The target is bacteriohemerythrin from Burkholderiales.

Target sequence: MAYFEWADDMVIDGGAIDADHRHLVDLVNQLHSATTEGRGMEVVETILKELLAYTAEHLQREEQRMAELQFPDLERHRLTHAKFIADLQALRARFEAGSIAVAAQLSAVLRDWLSLHIRRGDKELLRFVQRRQRA

Starting nanobody sequence: EVQLVESGGGVVQPGGSLRLSCAASGFTVKDDAMYWYRQAAGIERELIARIYPTGRIEYVDSVKGRFTISRDNSENTMYLQMNSLRAEDTGLYYCAKQELPEEGYGIYYIWGQGTLVTVSS

Computed backbone of the complex, before any changes:
């Protein structure tokens, strides 16, 4: 049983967005395993670096998609995304200054944020696309 | 100061090969996600390949099987081996790394100057 399990209510587009989300879920699980198995700070830091870079790429792709679709709440999503990236940068800095135990807290924070991002934030995009298709 | 300098571009016939280099300074290529982009005339830059600190590599479909990204940590250099080149591969090739601000919005990239690849008969 994975620490962060994919669920049917996380499906957004059946395509590129979902592929990104599945990979982010996998990275959170890798981070969790590395910390619980005591794999060392260098291994945990390497996974966290990829997670941060991939999150930034993913959010930029989402924003581009929202712009292409003329999604009305694009700017609110951009602000939310910018805050999350800043929070991740701060958490990474704290991890690099602290112990391996801080990374276990990071796994939970990342899981909870990503779950909320997908299930609530990105569902707004799905509902917008569905309403437009019915018109 | 973070800098990226591309080299290795040139003119090649279809089916030919080129190897691009991206020499980095001010950071360690192993520690950051690194990217290759290309820009054809009149088109926005497009991502073609990326490599992560874990060693995970991704390619866009149009170059899979033809291009290979790698890095040499002792030379602090990333490479792009391009084989079976086609006319549509013509463009200015850039390497990049992300620069993420501590505050505010946006993902910024630090770019090299670009190196020109021309595939023509």
């Amino acid at each position: 049983m994975a620490y962060f399990e994919w669920a049917d209510d996380m499906v957004i587009d059946g395509g590129a967005i979902d592929a990104d989300h599945r990979h982010l879920v996998d990275l959170v699980n890798q981070l969790h395993s590395a910390t619980t198995e005591g794999r060392g700070m260098e291994v945990v830091e390497t996974i966290l670096k990829e997670l941060l870079a991939y999150t930034a790429e993913h959010l930029q792709r989402e924003e581009q998609r929202m712009a292409e679709l003329q999604f009305p709440d694009l700017e609110r999503h951009r602000l939310t995304h910018a805050k999350f990236i800043a929070d991740l940068q701060a958490l990474r800095a704290r991890f690099e200054a602290g112990s391996i135990a801080v990374a276990a807290q990071l796994s939970a924070v990342l899981r909870d944020w990503l779950s909320l991002h997908i299930r609530r934030g990105d569902k707004e995009l799905l509902r917008f696309v569905q309403r437009r298709q019915r018109a | 100061e973070v800098q990226l300098v591309e080299s290795g571009g040139g003119v090649v016939q279809p089916g030919g090969s080129l190897r691009l280099s991206c020499a980095a300074s001010g950071f360690t290529v192993k520690d950051d996600a690194m990217y290759w982009y290309r820009q054809a005339a009149g088109i926005e830059r497009e991502l073609i390949a990326r490599i992560y600190p874990t060693g995970r590599i991704e390619y866009v479909d149009s170059v899979k099987g033809r291009f290979t990204i790698s890095r040499d940590n002792s030379e602090n250099t990333m490479y792009l081996q391009m084989n079976s080149l086609r006319a549509e591969d013509t463009g200015l090739y850039y390497c990049a790394k992300q620069e993420l601000p501590e505050e505010g919005y946006g993902i910024y990239y630090i770019w090299g100057q670009g190196t020109l690849v021309t595939v023509s008969s």

All structures and binding outcomes described here are computed, and none has been measured.

## Candidate 1

The binder substitutions A33→Y in CDR1 and Y105→W in CDR3 are expected to give a much weaker binder. Originally, A33 only grazes target A53, while Y105 rests against target R78 and A82. The larger rings may be hard to accommodate, but the candidate cannot be placed reliably on the target, so the cause is uncertain. The starting sequence remains the working design.

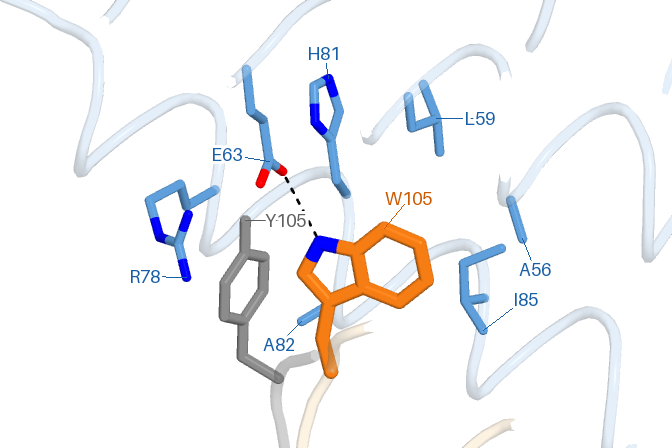
Y105→W near target R78 and A82, with the old side chain in gray, the new one in orange and target residues in blue. The close-ups each come from a single predicted structure, whose polar contacts are dashed; the text follows the consensus of the predictions, so the two can differ.

## Candidate 2

With Y52→F in CDR2 and P101→L in CDR3, a weaker binder is expected. Phenylalanine still lies against target E50 and Y54 but lacks the hydroxyl that hydrogen-bonds to target E57. Leucine loses proline's marginal contact with target Q89, and the salt bridge from binder R56 to target E50 also disappears. Either substitution could be responsible, and neither is kept.

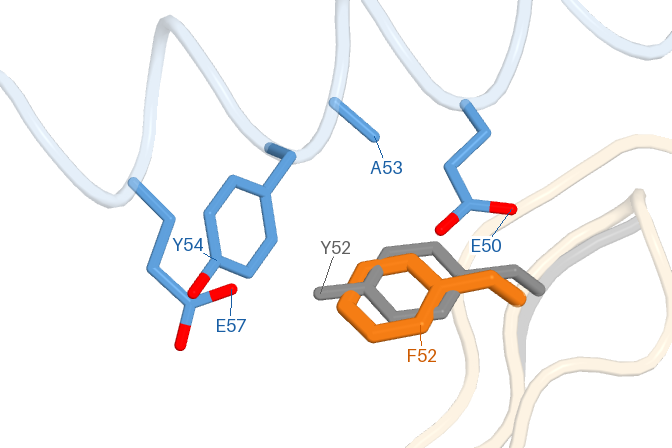
Y52→F beside target E50, A53, Y54 and E57.

## Candidate 3

Pairing R56→K in CDR2 with P101→V is predicted to make a much weaker binder. Lysine preserves the charge and still touches target H23, but loses arginine's hydrogen bond to it and the salt bridge to target E50. Valine, like proline, only skims target Q89, although it may alter the loop's shape. The working design is unchanged.

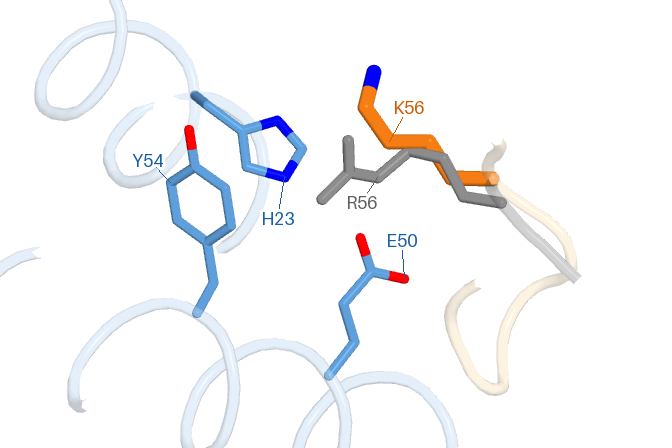
R56→K with target H23, E50 and Y54.

## Candidate 4

The candidate carrying L100→I and I107→T, both in CDR3, is expected to be a stronger binder. I100 retains the nonpolar contacts with target L52 and A56 and the backbone hydrogen bond to target Q89, and now also packs against that glutamine. T107 gives up target A56 but gains a backbone hydrogen bond to target Q60. The pair may seat the loop better, even though binder Y105 loses contact with target R78. Both substitutions enter the working design.

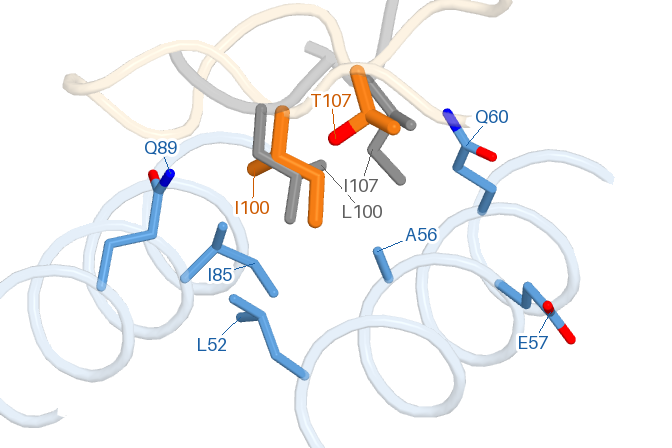
L100→I and I107→T facing target L52, A56, Q60 and Q89.

## Candidate 5

At the same positions, I100→Y and T107→Y leave predicted binding about the same. Y100 reaches target I85 but loses target A56 and the backbone hydrogen bond to target Q89. Y107 touches and hydrogen-bonds to target A56 and Q60. Gains and losses plausibly cancel, and the working design retains I100 and T107.

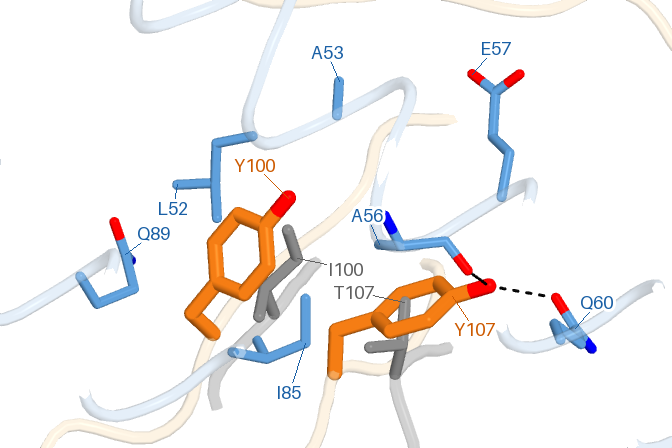
I100→Y and T107→Y among target A56, Q60, I85 and Q89.

## Candidate 6

D31→F in CDR1, together with P101→A, yields what is expected to be a weaker binder. The ring lies against target E42 and K49 but cannot replace aspartate's salt bridge to that lysine. A101 makes no lasting contact, and binder I100 loses its backbone hydrogen bond to target Q89. The polar losses may outweigh the added packing, and the pair is dropped.

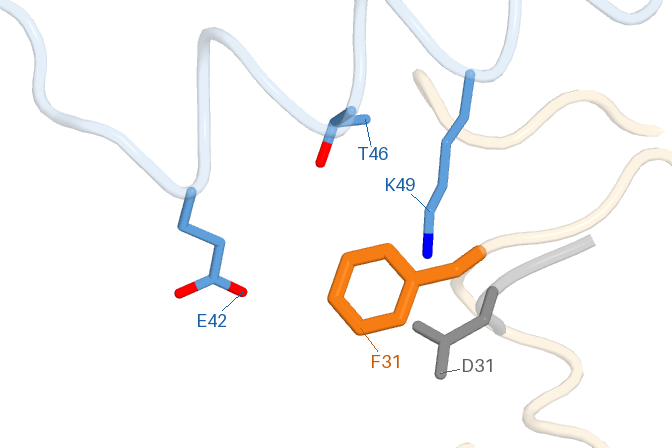
D31→F near target E42, T46 and K49.

## Candidate 7

When Y35→F in CDR1 accompanies G104→R in CDR3, the prediction is a much weaker binder. F35 stays against target E57 without the hydrogen bond. G104 sits at the margin of target A82, I85, A86 and Q89, where arginine finds no stable partner. The loop may need glycine's small size or flexibility, although the two effects are not separated. Neither substitution is retained.

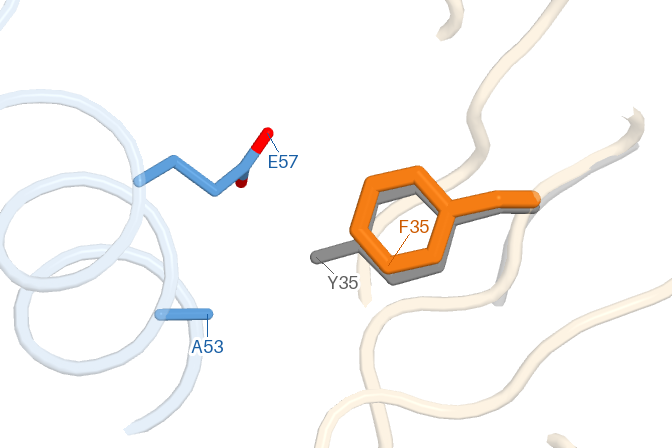
Y35→F next to target A53 and E57.

## Candidate 8

D31→E and Y52→I are expected to produce a much weaker binder, and are discarded. No dependable complex emerges. Glutamate keeps the charge that pairs with target K49, whereas isoleucine removes both the ring lying against target Y54 and the hydroxyl bonded to target E57. Chemically, Y52→I is therefore the likelier cause.

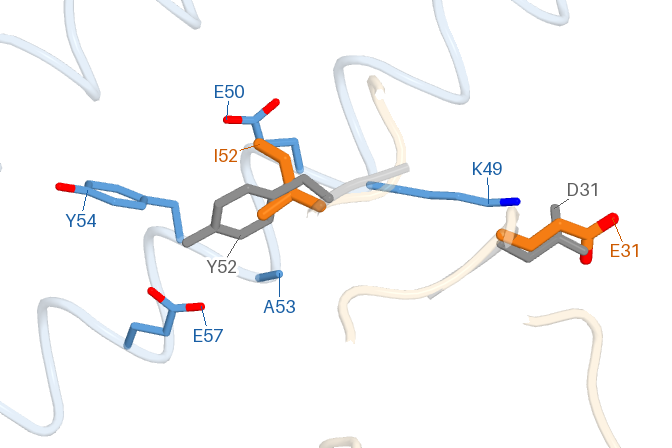
Y52→I and D31→E laid onto the earlier design's pose, near target K49, Y54 and E57.

## Candidate 9

This candidate combines Y35→R with Y109→K in CDR3 and is expected to be a much weaker binder. Both tyrosines lie near target E57, which Y35 hydrogen-bonds and Y109 only brushes. Positive charges might seem suitable there, but binder R50 already pairs with that glutamate and target R61 is nearby. Charge crowding is possible, though no reliable pose is available to confirm it. Both tyrosines stay.

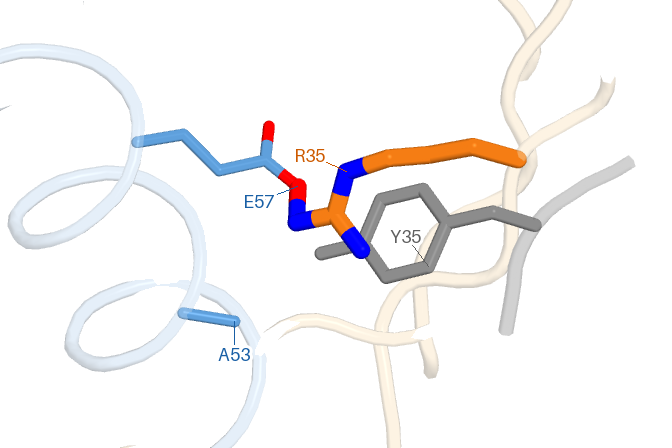
Y35→R with target A53 and E57.

## Candidate 10

After Y35→G and Y105→I, the binder is expected to be about as strong as the working design, which stands. Binder positions 35 and 52 both lose their contacts with target E57, and I105 scarcely reaches target A82. Meanwhile, binder D31 gains packing against target K49, and binder P53 and T54 add contacts with target E50, perhaps in compensation. The Y35 hydrogen bond thus appears dispensable.

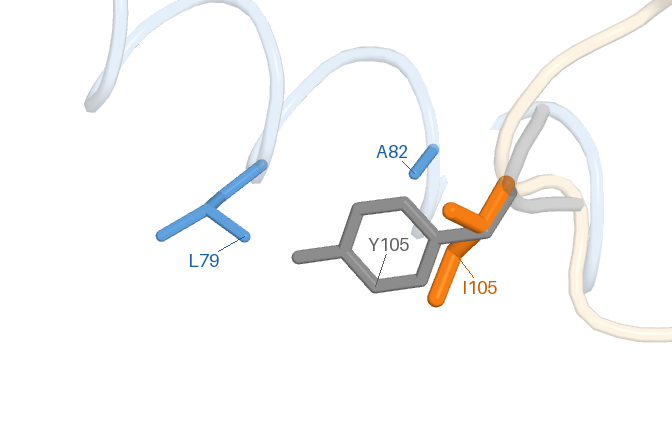
Y105→I beside target L79 and A82.

## Candidate 11

Two CDR2 substitutions, T54→H and R56→A, are predicted to give a much weaker binder. T54 fits against target T46 and hydrogen-bonds to target E50, in a space that may be too tight for histidine. Alanine is probably too short to reach target H23 as R56 does. The candidate's placement is too uncertain to test either explanation, and it is set aside.

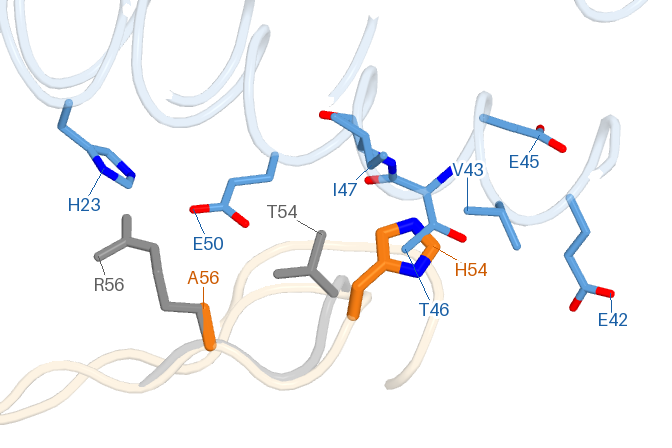
T54→H and R56→A laid onto the earlier design's pose, near target H23, T46 and E50.

## Candidate 12

With T54→S in CDR2 and Q98→K in CDR3, the expectation is a much weaker binder. Serine lacks the methyl group that may help threonine pack against target T46. Lysine would put a charge where glutamine hydrogen-bonds to the backbone of target A53. Without a trustworthy pose, both explanations remain conjecture. The working design stands.

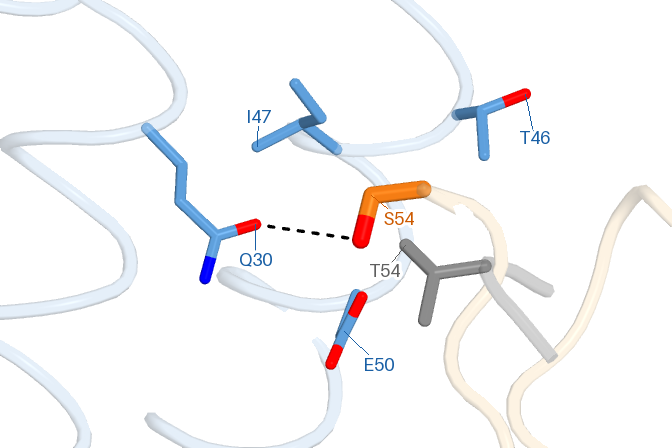
T54→S among target T46, I47 and E50.

## Candidate 13

A nanobody bearing Y52→L and Q98→P is expected to be a much weaker binder, and is not carried forward. Both original residues contact target A53. Leucine removes an aromatic ring and its hydroxyl, while proline removes glutamine's amide and may distort the base of CDR3. Their new contacts cannot be assigned with confidence.

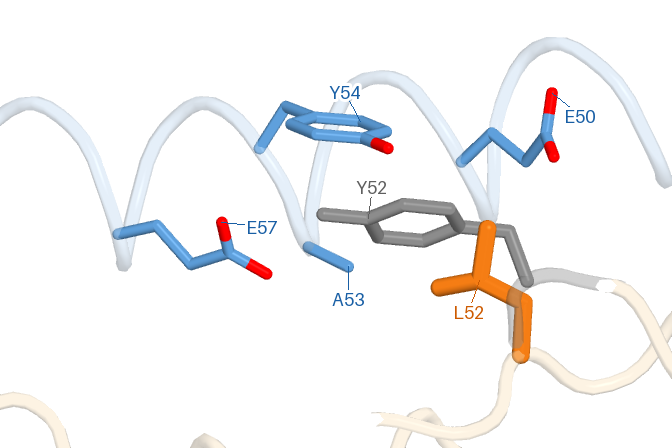
Y52→L facing target E50, A53, Y54 and E57.

## Candidate 14

R56→Y and I57→T, neighbors in CDR2, are expected to make a stronger binder. Y56 rests against target H23 without arginine's hydrogen bond or its salt bridge to target E50, so neither appears essential. An aromatic face may suit the histidine, although binder position 57, which has no persistent contact before or after, could act indirectly. Elsewhere, binder K30 gains a salt bridge to target E42, and binder D31 and P53 gain packing while Y52, I100 and T107 lose some. The candidate becomes the working design.

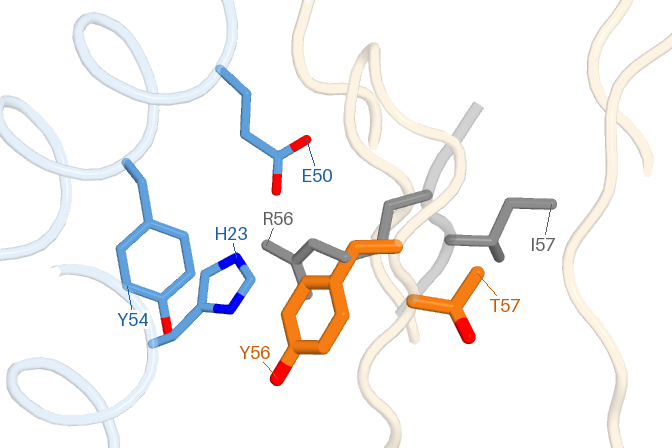
R56→Y and I57→T with target H23, E50 and Y54.

## Candidate 15

Combining R50→K in CDR2 with P101→Q gives a predicted weaker binder. Like arginine, lysine forms a salt bridge with target E57 and lies near the positive charge of target R61. Q101 loses only a faint contact with target Q89. These contacts do not explain the outcome, though losing proline's rigidity might. Neither substitution is adopted.

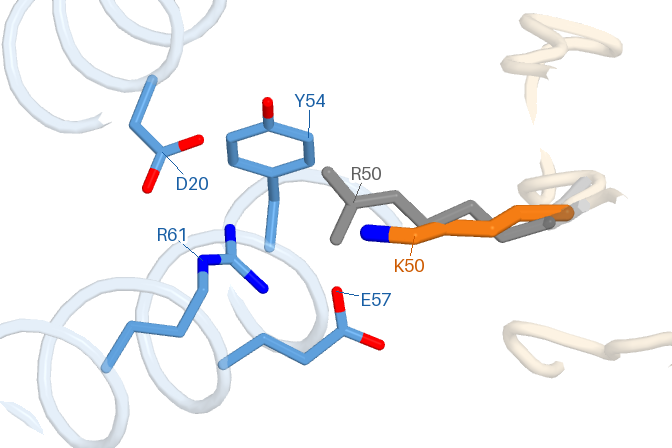
R50→K near target E57 and R61.

## Candidate 16

The CDR3 substitutions E103→G and Y109→L are expected to yield a stronger binder. E103 has no stable partner, whereas G103 hydrogen-bonds to target Q89 through its backbone, as binder P101 now does too. Glycine may let the loop turn toward that glutamine. L109 loses tyrosine's slight contact with target E57, and its contribution is unresolved. Both join the working design, despite losses that include binder K30's salt bridge and binder Y35's hydrogen bond.

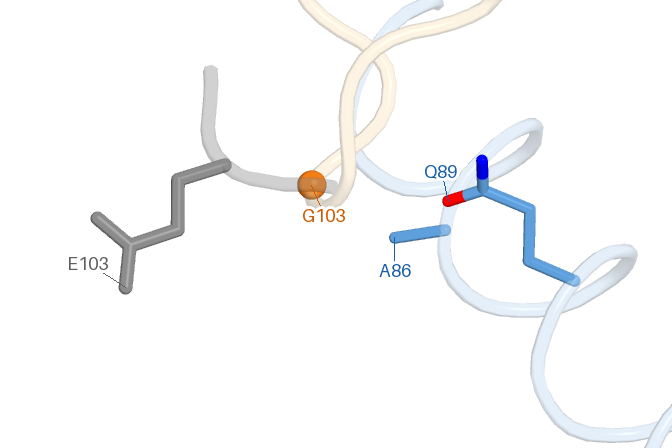
E103→G near target A86 and Q89, with the old binder laid onto the new pose.

## Candidate 17

From Y52→K and T54→S, a much weaker binder is expected. Lysine could in principle pair with target E50 or E57, but it sacrifices the ring that lies against target Y54. Serine offers less surface than threonine to target T46 and I47. Lost packing is a plausible cause, though the complex cannot be modelled reliably. Neither substitution is kept.

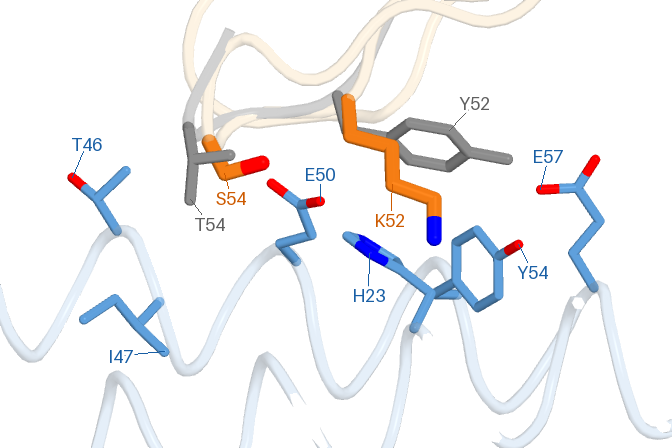
Y52→K and T54→S laid onto the earlier design's pose, near target T46, E50, Y54 and E57.

## What the predictions favor

The best design is candidate 16, which carries R56→Y, I57→T, L100→I, E103→G, I107→T and Y109→L. Its interface is modelled with confidence, and it is expected to be a much stronger binder than the starting nanobody.

Final sequence: EVQLVESGGGVVQPGGSLRLSCAASGFTVKDDAMYWYRQAAGIERELIARIYPTGYTEYVDSVKGRFTISRDNSENTMYLQMNSLRAEDTGLYYCAKQEIPEGGYGTYLIWGQGTLVTVSS

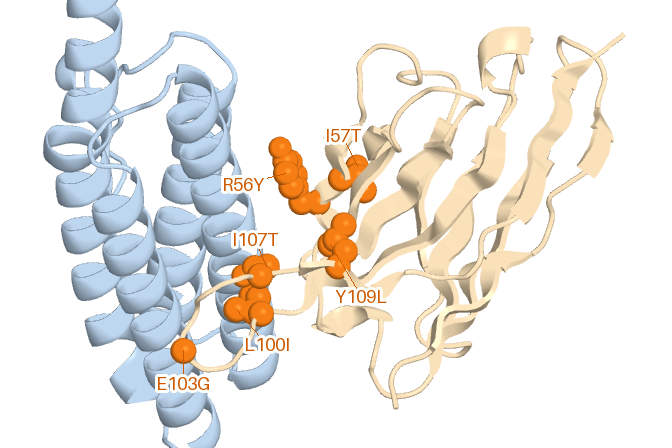
The final complex, with the target in pale blue, the binder in pale orange and side chains that differ from the start as orange spheres.

On this helical surface, the predictions favor complementary charges at two sites: binder D31 opposite target K49, and binder R50 opposite target E57. In CDR2 they favor tyrosine at 52 against target E50, Y54 and E57, threonine at 54 against target T46, I47 and E50, and tyrosine at 56 against target H23.

In CDR3, they favor glutamine at 98 against target A53, a hydrophobic residue at 100 against target L52 and A56, and a loop that offers its backbone for hydrogen bonding. Binder I100, P101 and G103 all bond to target Q89 in this way, as binder T107 does to target Q60.

The predictions disfavor replacing binder Y52, T54, Q98 or P101, placing lysine or alanine at binder position 56, and adding positive charge at binder positions 35, 104 or 109. Because every substitution is tested with a partner, these preferences are inferences from pairs, best supported at Y52 and P101, where several different replacements all accompany weaker predicted binding.